The target is an HMA (heavy-metal-associated) domain-containing protein from Flavobacteriaceae, and the sequence here may be just one domain of it.

Target: MEQLQTITFGVQGNCGMCKSTIEKSVNSVNGVSNSVWESEKKEIEISFNASKTNETAIHNAIAASGYRTDIVPENEEAYKNLPGCCKYTK

The site takes in strand residues 7–10, 42 and 43, a helix carrying Glu55 and Thr56, and loops that include Gln12, Lys41 and the stretch from Arg68 to Pro73. The binder is a nanobody of 122 residues.

Starting design: QVQLQESGGGLVQAGGSLRLSCAASGTDVSKNSTGWYRQAPGKERELVAGILSDGRTAYADSVKGRFTISRDNAKNTVYLQMNSLKPEDTAVYYCAVIIRDEALGYRLNIYWGQGTQVTVSS

Structure prediction before any mutation:
């Protein structure tokens, strides 16, 4: 039934607003039970059910919200619509 | 500094195979995340396949089972083996390296290759 996994990968972000948006985007993916983005190392740790989702889907959800990951560049339009404090140097 | 040289693109008939190569200099592919991306006319650039720094791989659903990403650390080169090619795979394919720069507070910097055209005829 469930295939629980925990993964960690890099996600670019600057501030607490970035943390909220990033985590909310990941937590909205069906099968994700928890995510914590840490601002010092710019990493996210995610717990999820691999029978419901996969790492690629999670990367794509983050990128669609405007934040780049270790392997998926940010969606350009979404990045442009981020608050100013969230716009990192590209 | 960081330079990426793609090769292996071309014209191929549907059902055929191609192997793309991305030779890197100025960075170590074994220590960074790398990937292959594609952009078809009128579409946004999308991830095709990636290798994270720890060796985990990720694939777009549209290429699973047909494409394989790999790397040769001794040659500092990343490959994309593309089998069972379809006309829908027609695109410019780009290699990229994403580097976490510890000196810049773990900022994620993206370095792109120039791209190589893959055209799949029916």

Numbering runs sequentially along each chain and follows no antibody scheme. Every structure here is modelled, and every verdict on binding is a prediction drawn from those models, with nothing measured. Each step makes substitutions in the working design, the best binder so far, and is judged against it.

Q: Is I98L/R100S/Y106P, all in CDR3, likely to reinforce the interaction with the target?

A: No, it likely undermines it severely. In the starting design, Ile98 rests against target Asp70 and Tyr106 against target Lys41, while Arg100 forms a salt bridge with target Glu43 and a hydrogen bond to the Lys41 backbone. The variant has no reliable pose. Serine cannot supply that bridge and proline constrains the loop, but the blame cannot be divided.

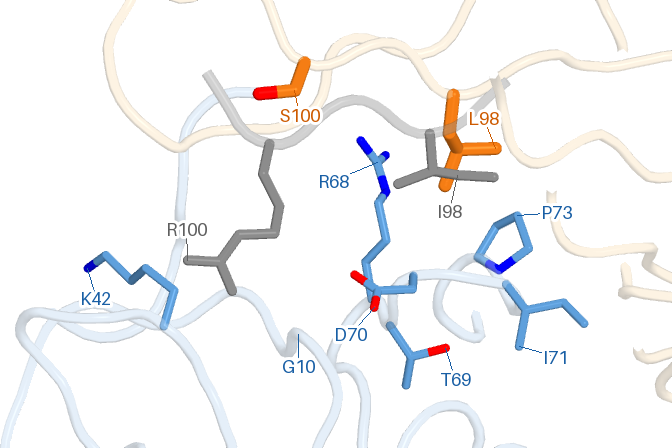
I98L and R100S near target Lys42, Asp70 and Ile71, with old side chains gray, new ones orange and target residues blue. Dashes in these pictures mark polar contacts in a single prediction; the description keeps to bonds found in a majority of the models.

Q: Does R56H/L108N undermine what the working design already does well?

A: Yes, predicted binding is weaker. Arg56 in CDR2 bridges to target Glu55 and touches Ile7 and the Thr8 backbone. Leu108 in CDR3 nestles among target residues 10–12, Arg68 and Thr69, making backbone hydrogen bonds to Gln12 and Arg68. The pose shifts, leaving His56 against target Thr56 and Asn108 against Phe9. Losing either the long cation or the hydrophobic anchor could explain this.

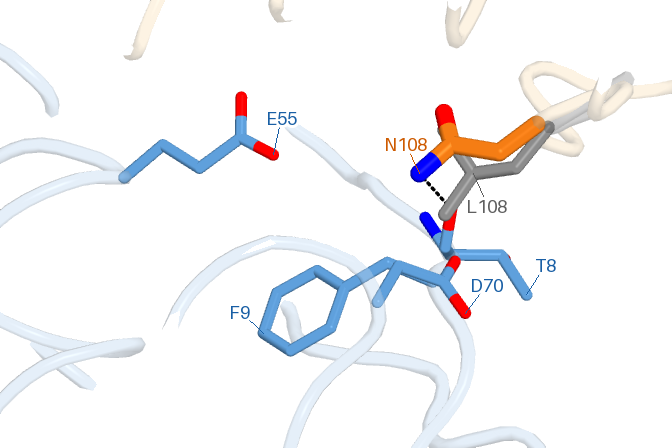
L108N near target Thr8, Phe9 and Asp70, with the old binder laid onto the new pose.

Q: Should Y106G go into the affinity-maturation round?

A: No, it seems to weaken predicted binding. The tyrosine lies against target Lys41, whereas glycine only grazes Lys42, and a new contact from binder Ile98 to target Ile71 does not compensate. The ring probably provides useful surface against the lysine, and glycine may also loosen the loop.

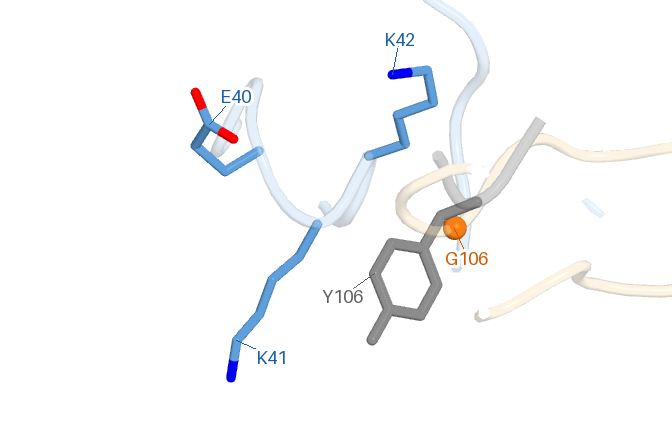
Y106G beside target Glu40, Lys41 and Lys42.

Q: Is I110V likely to strengthen the interaction?

A: No, it likely leaves it about as it is. Both side chains at this CDR3 position touch target Arg68 and Pro73, so isoleucine's extra carbon appears dispensable. Ile110 stays.

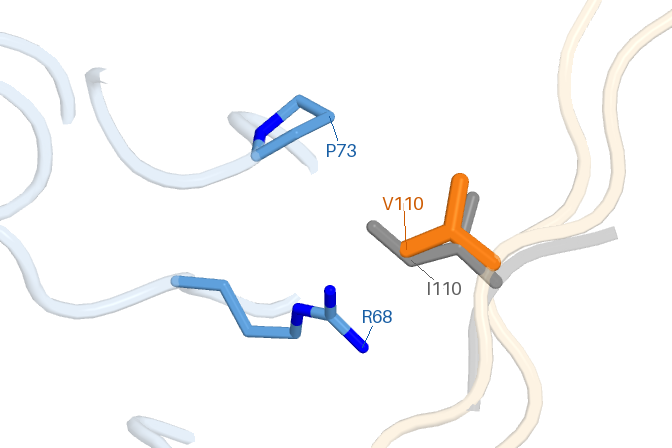
I110V beside target Arg68 and Pro73.

Q: Does S33E/R100K/Y106I set the working design back?

A: Yes, predicted binding falls sharply, and no dependable pose emerges. Ser33 in CDR1 touches target Asp70, so glutamate there could bring like charges together. Lysine keeps the charge of Arg100 but lacks its spread of hydrogen-bond donors, and isoleucine removes the ring facing target Lys41. Any of these may contribute.

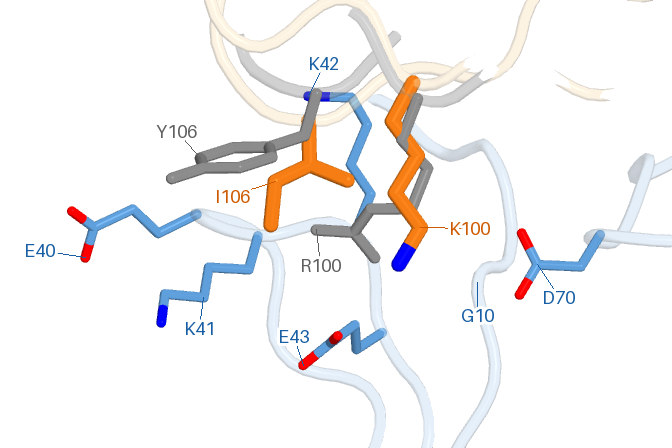
R100K and Y106I near target Lys41, Lys42 and Glu43, with the variant laid onto the earlier pose.

Q: Does R56Y/Y106E/L108W belong in the maturation round?

A: No, it is predicted to bind far worse, and in a different pose. Tyr56 meets target Thr56 and Asn60 in place of the Glu55 salt bridge. Glu106 is far from its old role, merely brushing target residues 6–8, and Trp108 lies on residues 8–10 and Asp70. The new contacts evidently do not repay those lost.

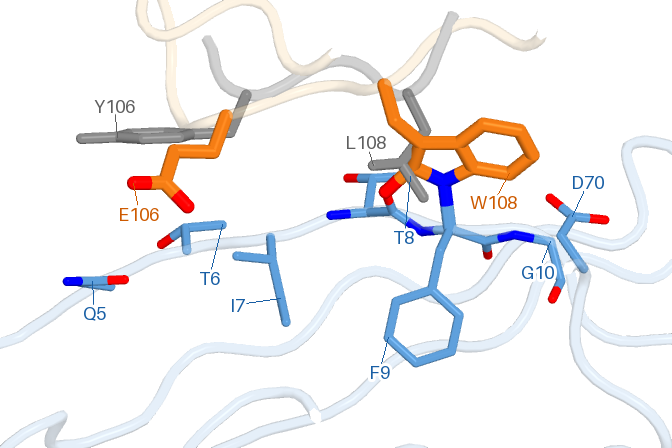
L108W and Y106E near target residues 5–10 and Asp70, with the old binder laid onto the new pose.

Q: Is N109Q likely to reinforce the interaction?

A: Yes, it likely does, and this variant becomes the working design. Either amide at this CDR3 position only skims target Arg68. Nearby, binder Tyr106 gains contact with target Lys42, and Arg107 stops packing against Thr89. The loop may settle differently, but the contacts do not clearly explain the gain.

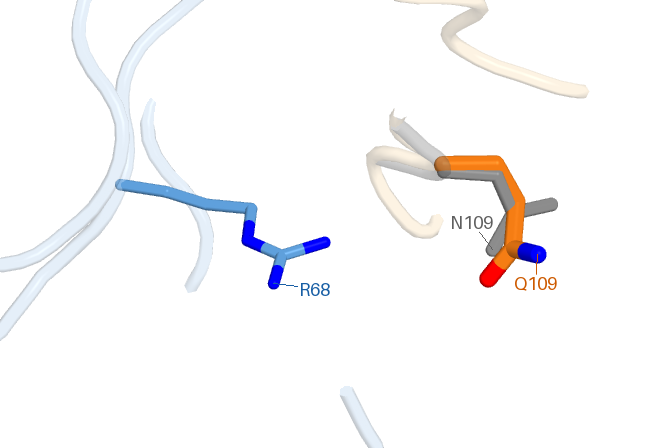
N109Q beside target Arg68.

Q: Does R107Q undermine the working design?

A: No, its predicted binding keeps pace. Arg107 hydrogen-bonds to the backbone of target Thr89, and glutamine bonds to Gln12 instead. This looks like an even trade of polar contacts, so Arg107 stays.

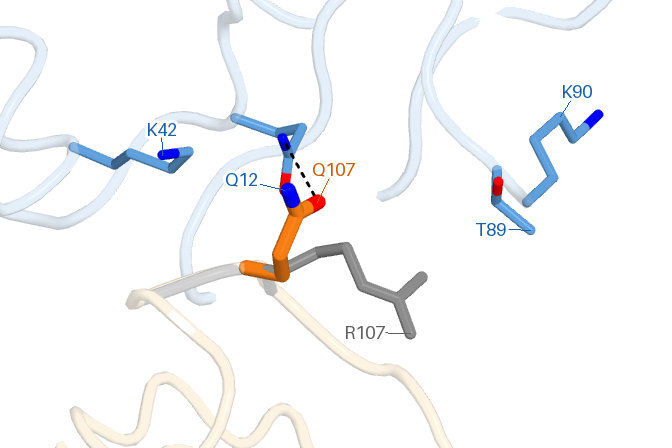
R107Q near target Gln12, Lys42 and Thr89.

Q: Should I110Y go into the maturation round?

A: Not on this showing, since predicted binding drops steeply. Isoleucine sits against target Arg68 and Pro73, but the tyrosine variant cannot be placed with confidence. The larger ring may be hard to accommodate in this version of the binder, though no contacts are available to confirm that.

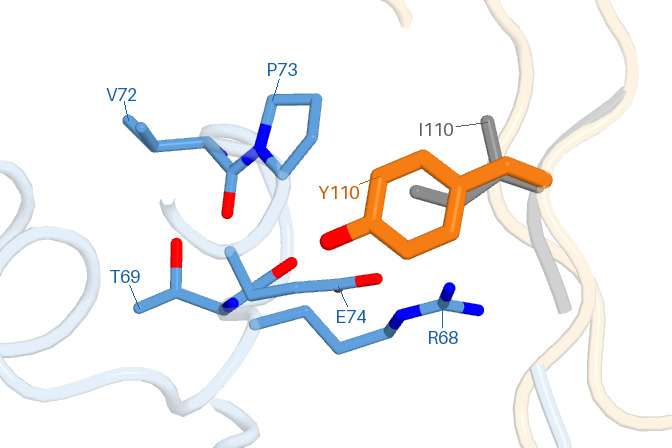
I110Y near target Arg68, Val72 and Pro73, with the variant laid onto the earlier pose.

Q: Is S33N/R56Y/I110G likely to tighten the interaction?

A: No, it likely loosens it greatly. Asn33 scarcely reaches target Asp70, and neither Tyr56 nor Gly110 holds a lasting contact, so the Glu55 bridge and the packing of position 110 on Arg68 and Pro73 both go. The pose shifts, and binder Gly105 loses its backbone bond to target Lys42. Several supports seem to fail together.

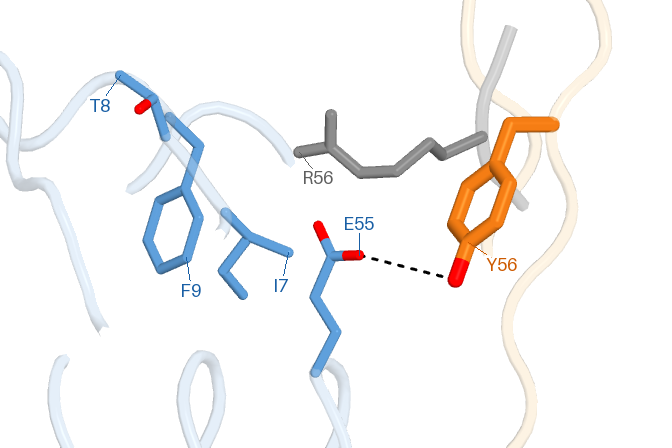
R56Y near target Ile7, Thr8, Phe9 and Glu55.

Q: Does S53R/I98V undermine what the working design does well?

A: No, it is predicted to build on it, and both substitutions are kept. Ser53 in CDR2 has no stable partner, whereas arginine forms a salt bridge with target Asp70. Val98 touches that aspartate just as isoleucine does. The new charge pair is a plausible cause, although neither change is tested alone.

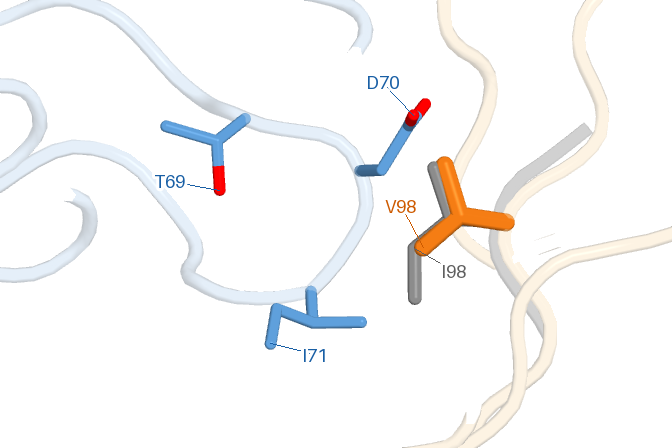
I98V beside target Thr69, Asp70 and Ile71.

Q: Is L104R/I110Y worth taking into the maturation round?

A: No, the model expects much weaker binding and finds no trustworthy pose. Leu104 in CDR3 has no regular target contact to lose, while Ile110 has Arg68 and Pro73. Since I110Y fares badly alone in an earlier design, the arginine need not be responsible.

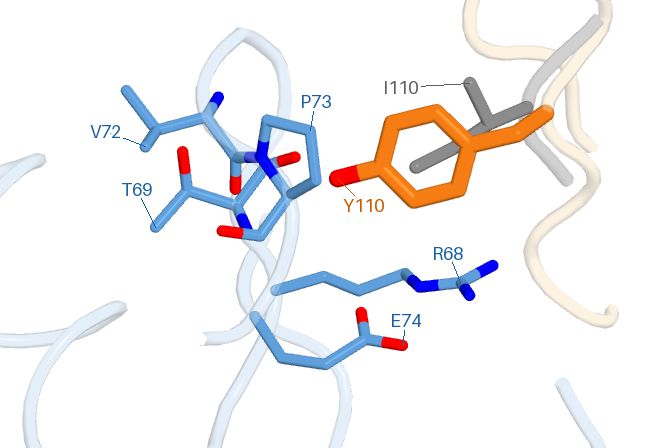
I110Y near target Arg68, Thr69 and Pro73, with the variant laid onto the earlier pose.

Q: Is S33G/Y59R/Y106F likely to reinforce the interaction?

A: No, it likely weakens it greatly. Gly33 hardly touches target Asp70, and Arg59 in CDR2 loses the backbone hydrogen bond that Tyr59 makes to target Thr56. Phe106 meets target Lys90 instead of Lys41 and Lys42, and the Arg53 salt bridge disappears. With so much changing, the missing tyrosine hydroxyl at 106 cannot be singled out.

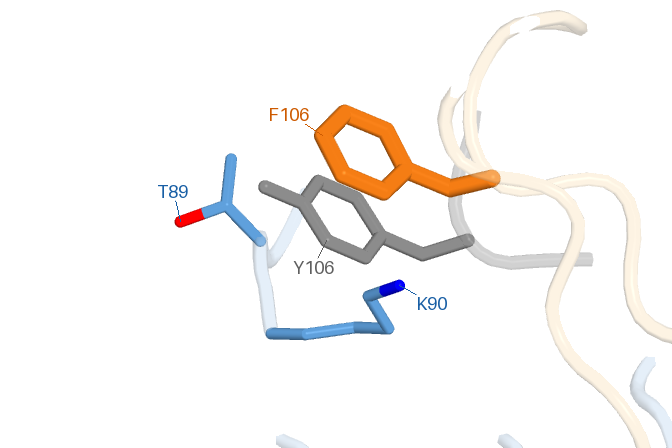
Y106F near target Thr89 and Lys90, with the old binder laid onto the new pose.

Q: Does R53E/Y106I cost the working design anything?

A: Yes, a great deal of predicted affinity. Glu53 loses the bridge to target Asp70, which probably repels it. Ile106 still touches target Lys41 and Lys42, yet binder Gly105 loses its bond to Lys42 and Arg100 its packing on Glu43. Charge reversal and a disturbed loop may both matter.

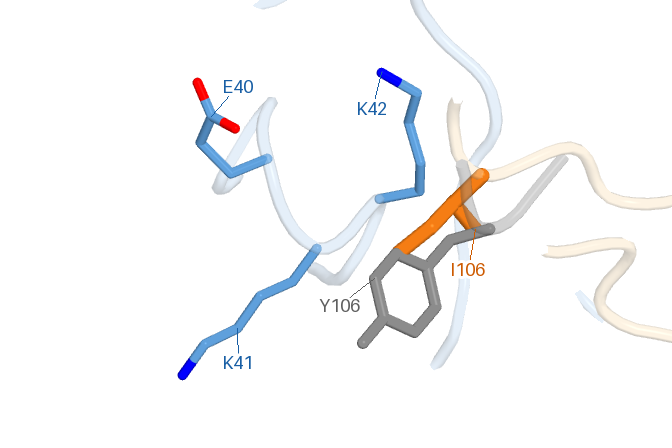
Y106I beside target Glu40, Lys41 and Lys42.

Q: Should I110Y go into the maturation round, now that the binder carries Arg53 and Val98?

A: No, predicted binding is again far poorer. The isoleucine contacts with target Arg68 and Pro73 give way to an uncertain pose, so those two additions apparently do not suffice to accommodate tyrosine.

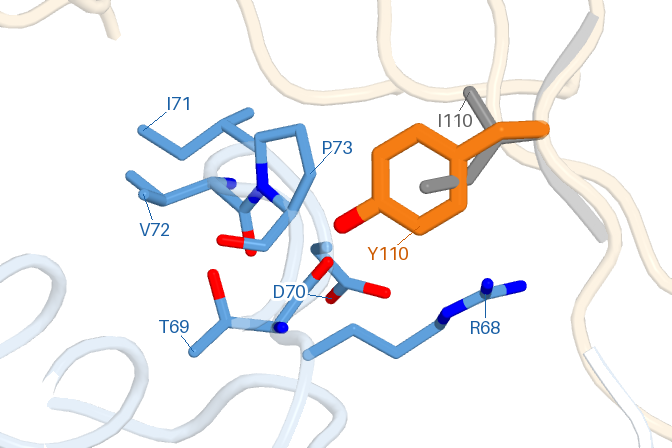
I110Y near target residues 68–73, with the variant laid onto the earlier pose.

Q: Is R53N/R56Y/G105Q likely to strengthen the interaction?

A: No, it likely damages it heavily, and no convincing pose is found. Neutral replacements for both arginines cannot form the salt bridges to target Asp70 and Glu55. Gly105 bonds through its backbone to target Lys42, possibly in a conformation that glutamine finds awkward.

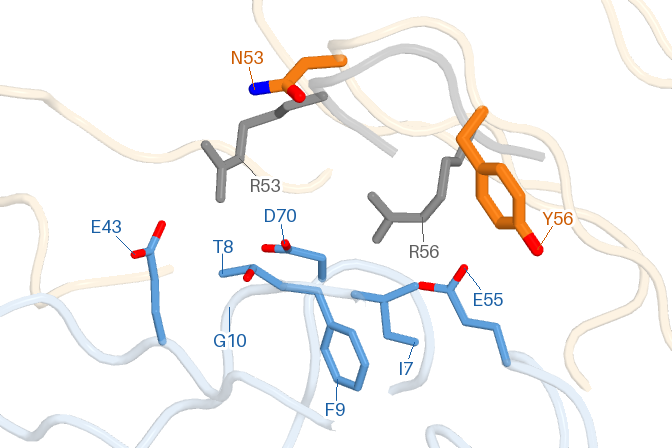
R56Y and R53N near target Thr8, Glu55 and Asp70, with the variant laid onto the earlier pose.

Q: Does D54G/R107Q/I110Y undermine the working design?

A: No, it improves predicted binding, and all three are carried forward. Where isoleucine touches only target Arg68 and Pro73, Tyr110 also covers Ile71 and Val72 and hydrogen-bonds to the backbone of Thr69, Ile71 and Val72. Gln107 leaves target Thr89 to rest on Gln12, and framework Glu44 bonds to target Asn75.

Position 54 in CDR2 has no consistent contact before or after. Tyrosine fares badly without these companions, so Gly54, Gln107 or both may help the binder seat it. The contacts do not show how, and the credit belongs to the combination.

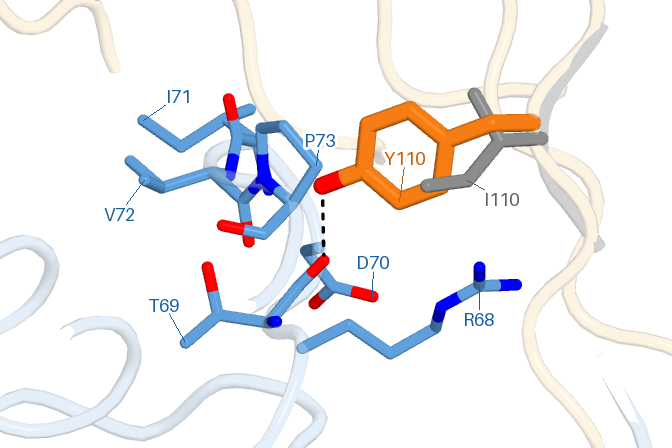
I110Y against target residues 68–73.

Q: Should Q107K/L108Q/Y110L go into the maturation round?

A: No, it seems to cut predicted binding severely. Lys107 turns from target Gln12 to Thr89. Gln108 keeps a backbone bond to Gln12 and gains a bond to Thr69, but loses Val11 and the bond to Arg68. Leu110 just brushes Arg68, giving up the whole tyrosine network. CDR3 probably loses much of its grip on this loop.

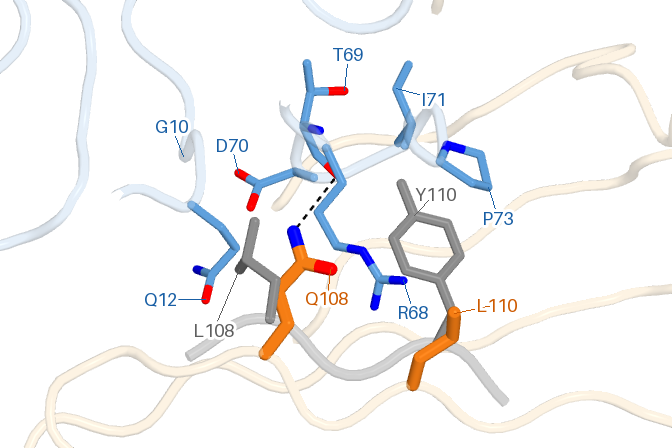
L108Q and Y110L near target Gln12 and residues 68–71.

Q: Is A58F/Y59I, in CDR2, likely to reinforce the interaction?

A: No, it likely weakens it. Ala58 lightly touches target Thr56 and Ile71, while phenylalanine packs against both, as well as Glu55 and His59. But Ile59 loses the backbone bond to Thr56, and binder Leu47, Leu52 and Arg56 lose their contacts with target Val72, Phe9 and Ile7, respectively. The added bulk may displace its neighbours, though the two changes cannot be separated.

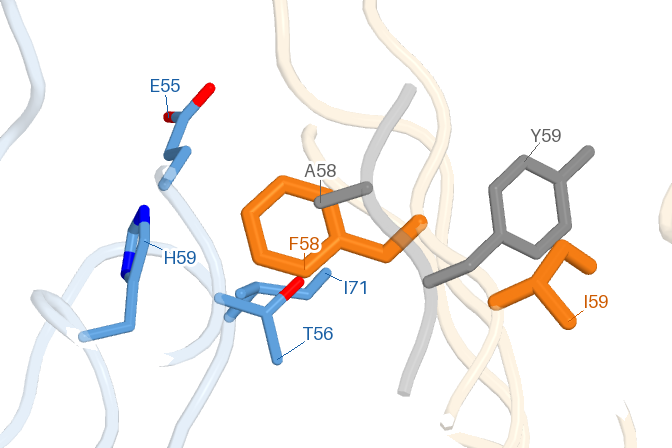
A58F and Y59I near target Glu55, Thr56, His59 and Ile71.

The best design overall carries S53R/D54G/I98V/R107Q/N109Q/I110Y. It is predicted to bind far better than the start, with a confidently modelled interface.

Final design: QVQLQESGGGLVQAGGSLRLSCAASGTDVSKNSTGWYRQAPGKERELVAGILRGGRTAYADSVKGRFTISRDNAKNTVYLQMNSLKPEDTAVYYCAVVIRDEALGYQLQYYWGQGTQVTVSS

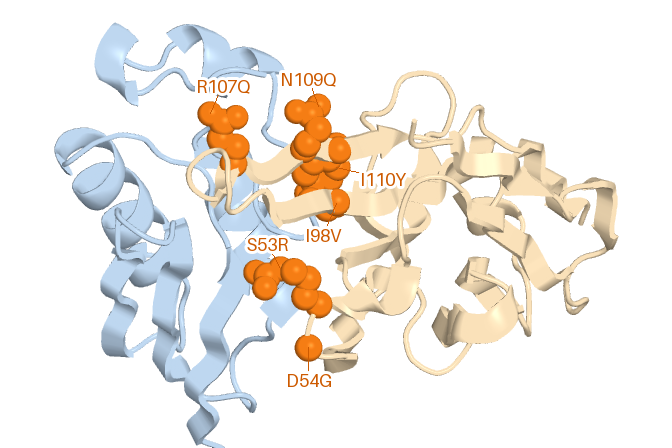
The final complex, with the target pale blue, the binder pale orange and side chains that differ from the start as orange spheres.

The predictions favor a binder that covers the target's loop from Arg68 to Pro73. Leucine at binder position 108 packs between that loop and target Val11 and Gln12. Tyrosine at 110 offers both a ring and hydrogen bonding to the loop's backbone, but is favored only in the company of Gly54 and Gln107; otherwise a branched aliphatic residue serves. Framework Tyr37, Leu47 and Trp112 add nonpolar cover over target residues 71–73.

Around this core, the models favor arginines at binder positions 56 and 100, facing target Glu55 and Glu43. Arg53 arrives with a predicted gain, although its bridge to Asp70 is not evident in the final model. Gly105 and Tyr106 suit the target's Lys41 and Lys42, Tyr59 keeps a backbone bond to Thr56, and glutamine is preferred to asparagine at 109 for reasons that remain unclear.

The predictions disfavor acidic residues near target Asp70, removal of the arginines, loss of Tyr106, and polar or oversized replacements for Leu108. Most of that evidence comes from combined substitutions, so it speaks more firmly about the combinations than about any one residue.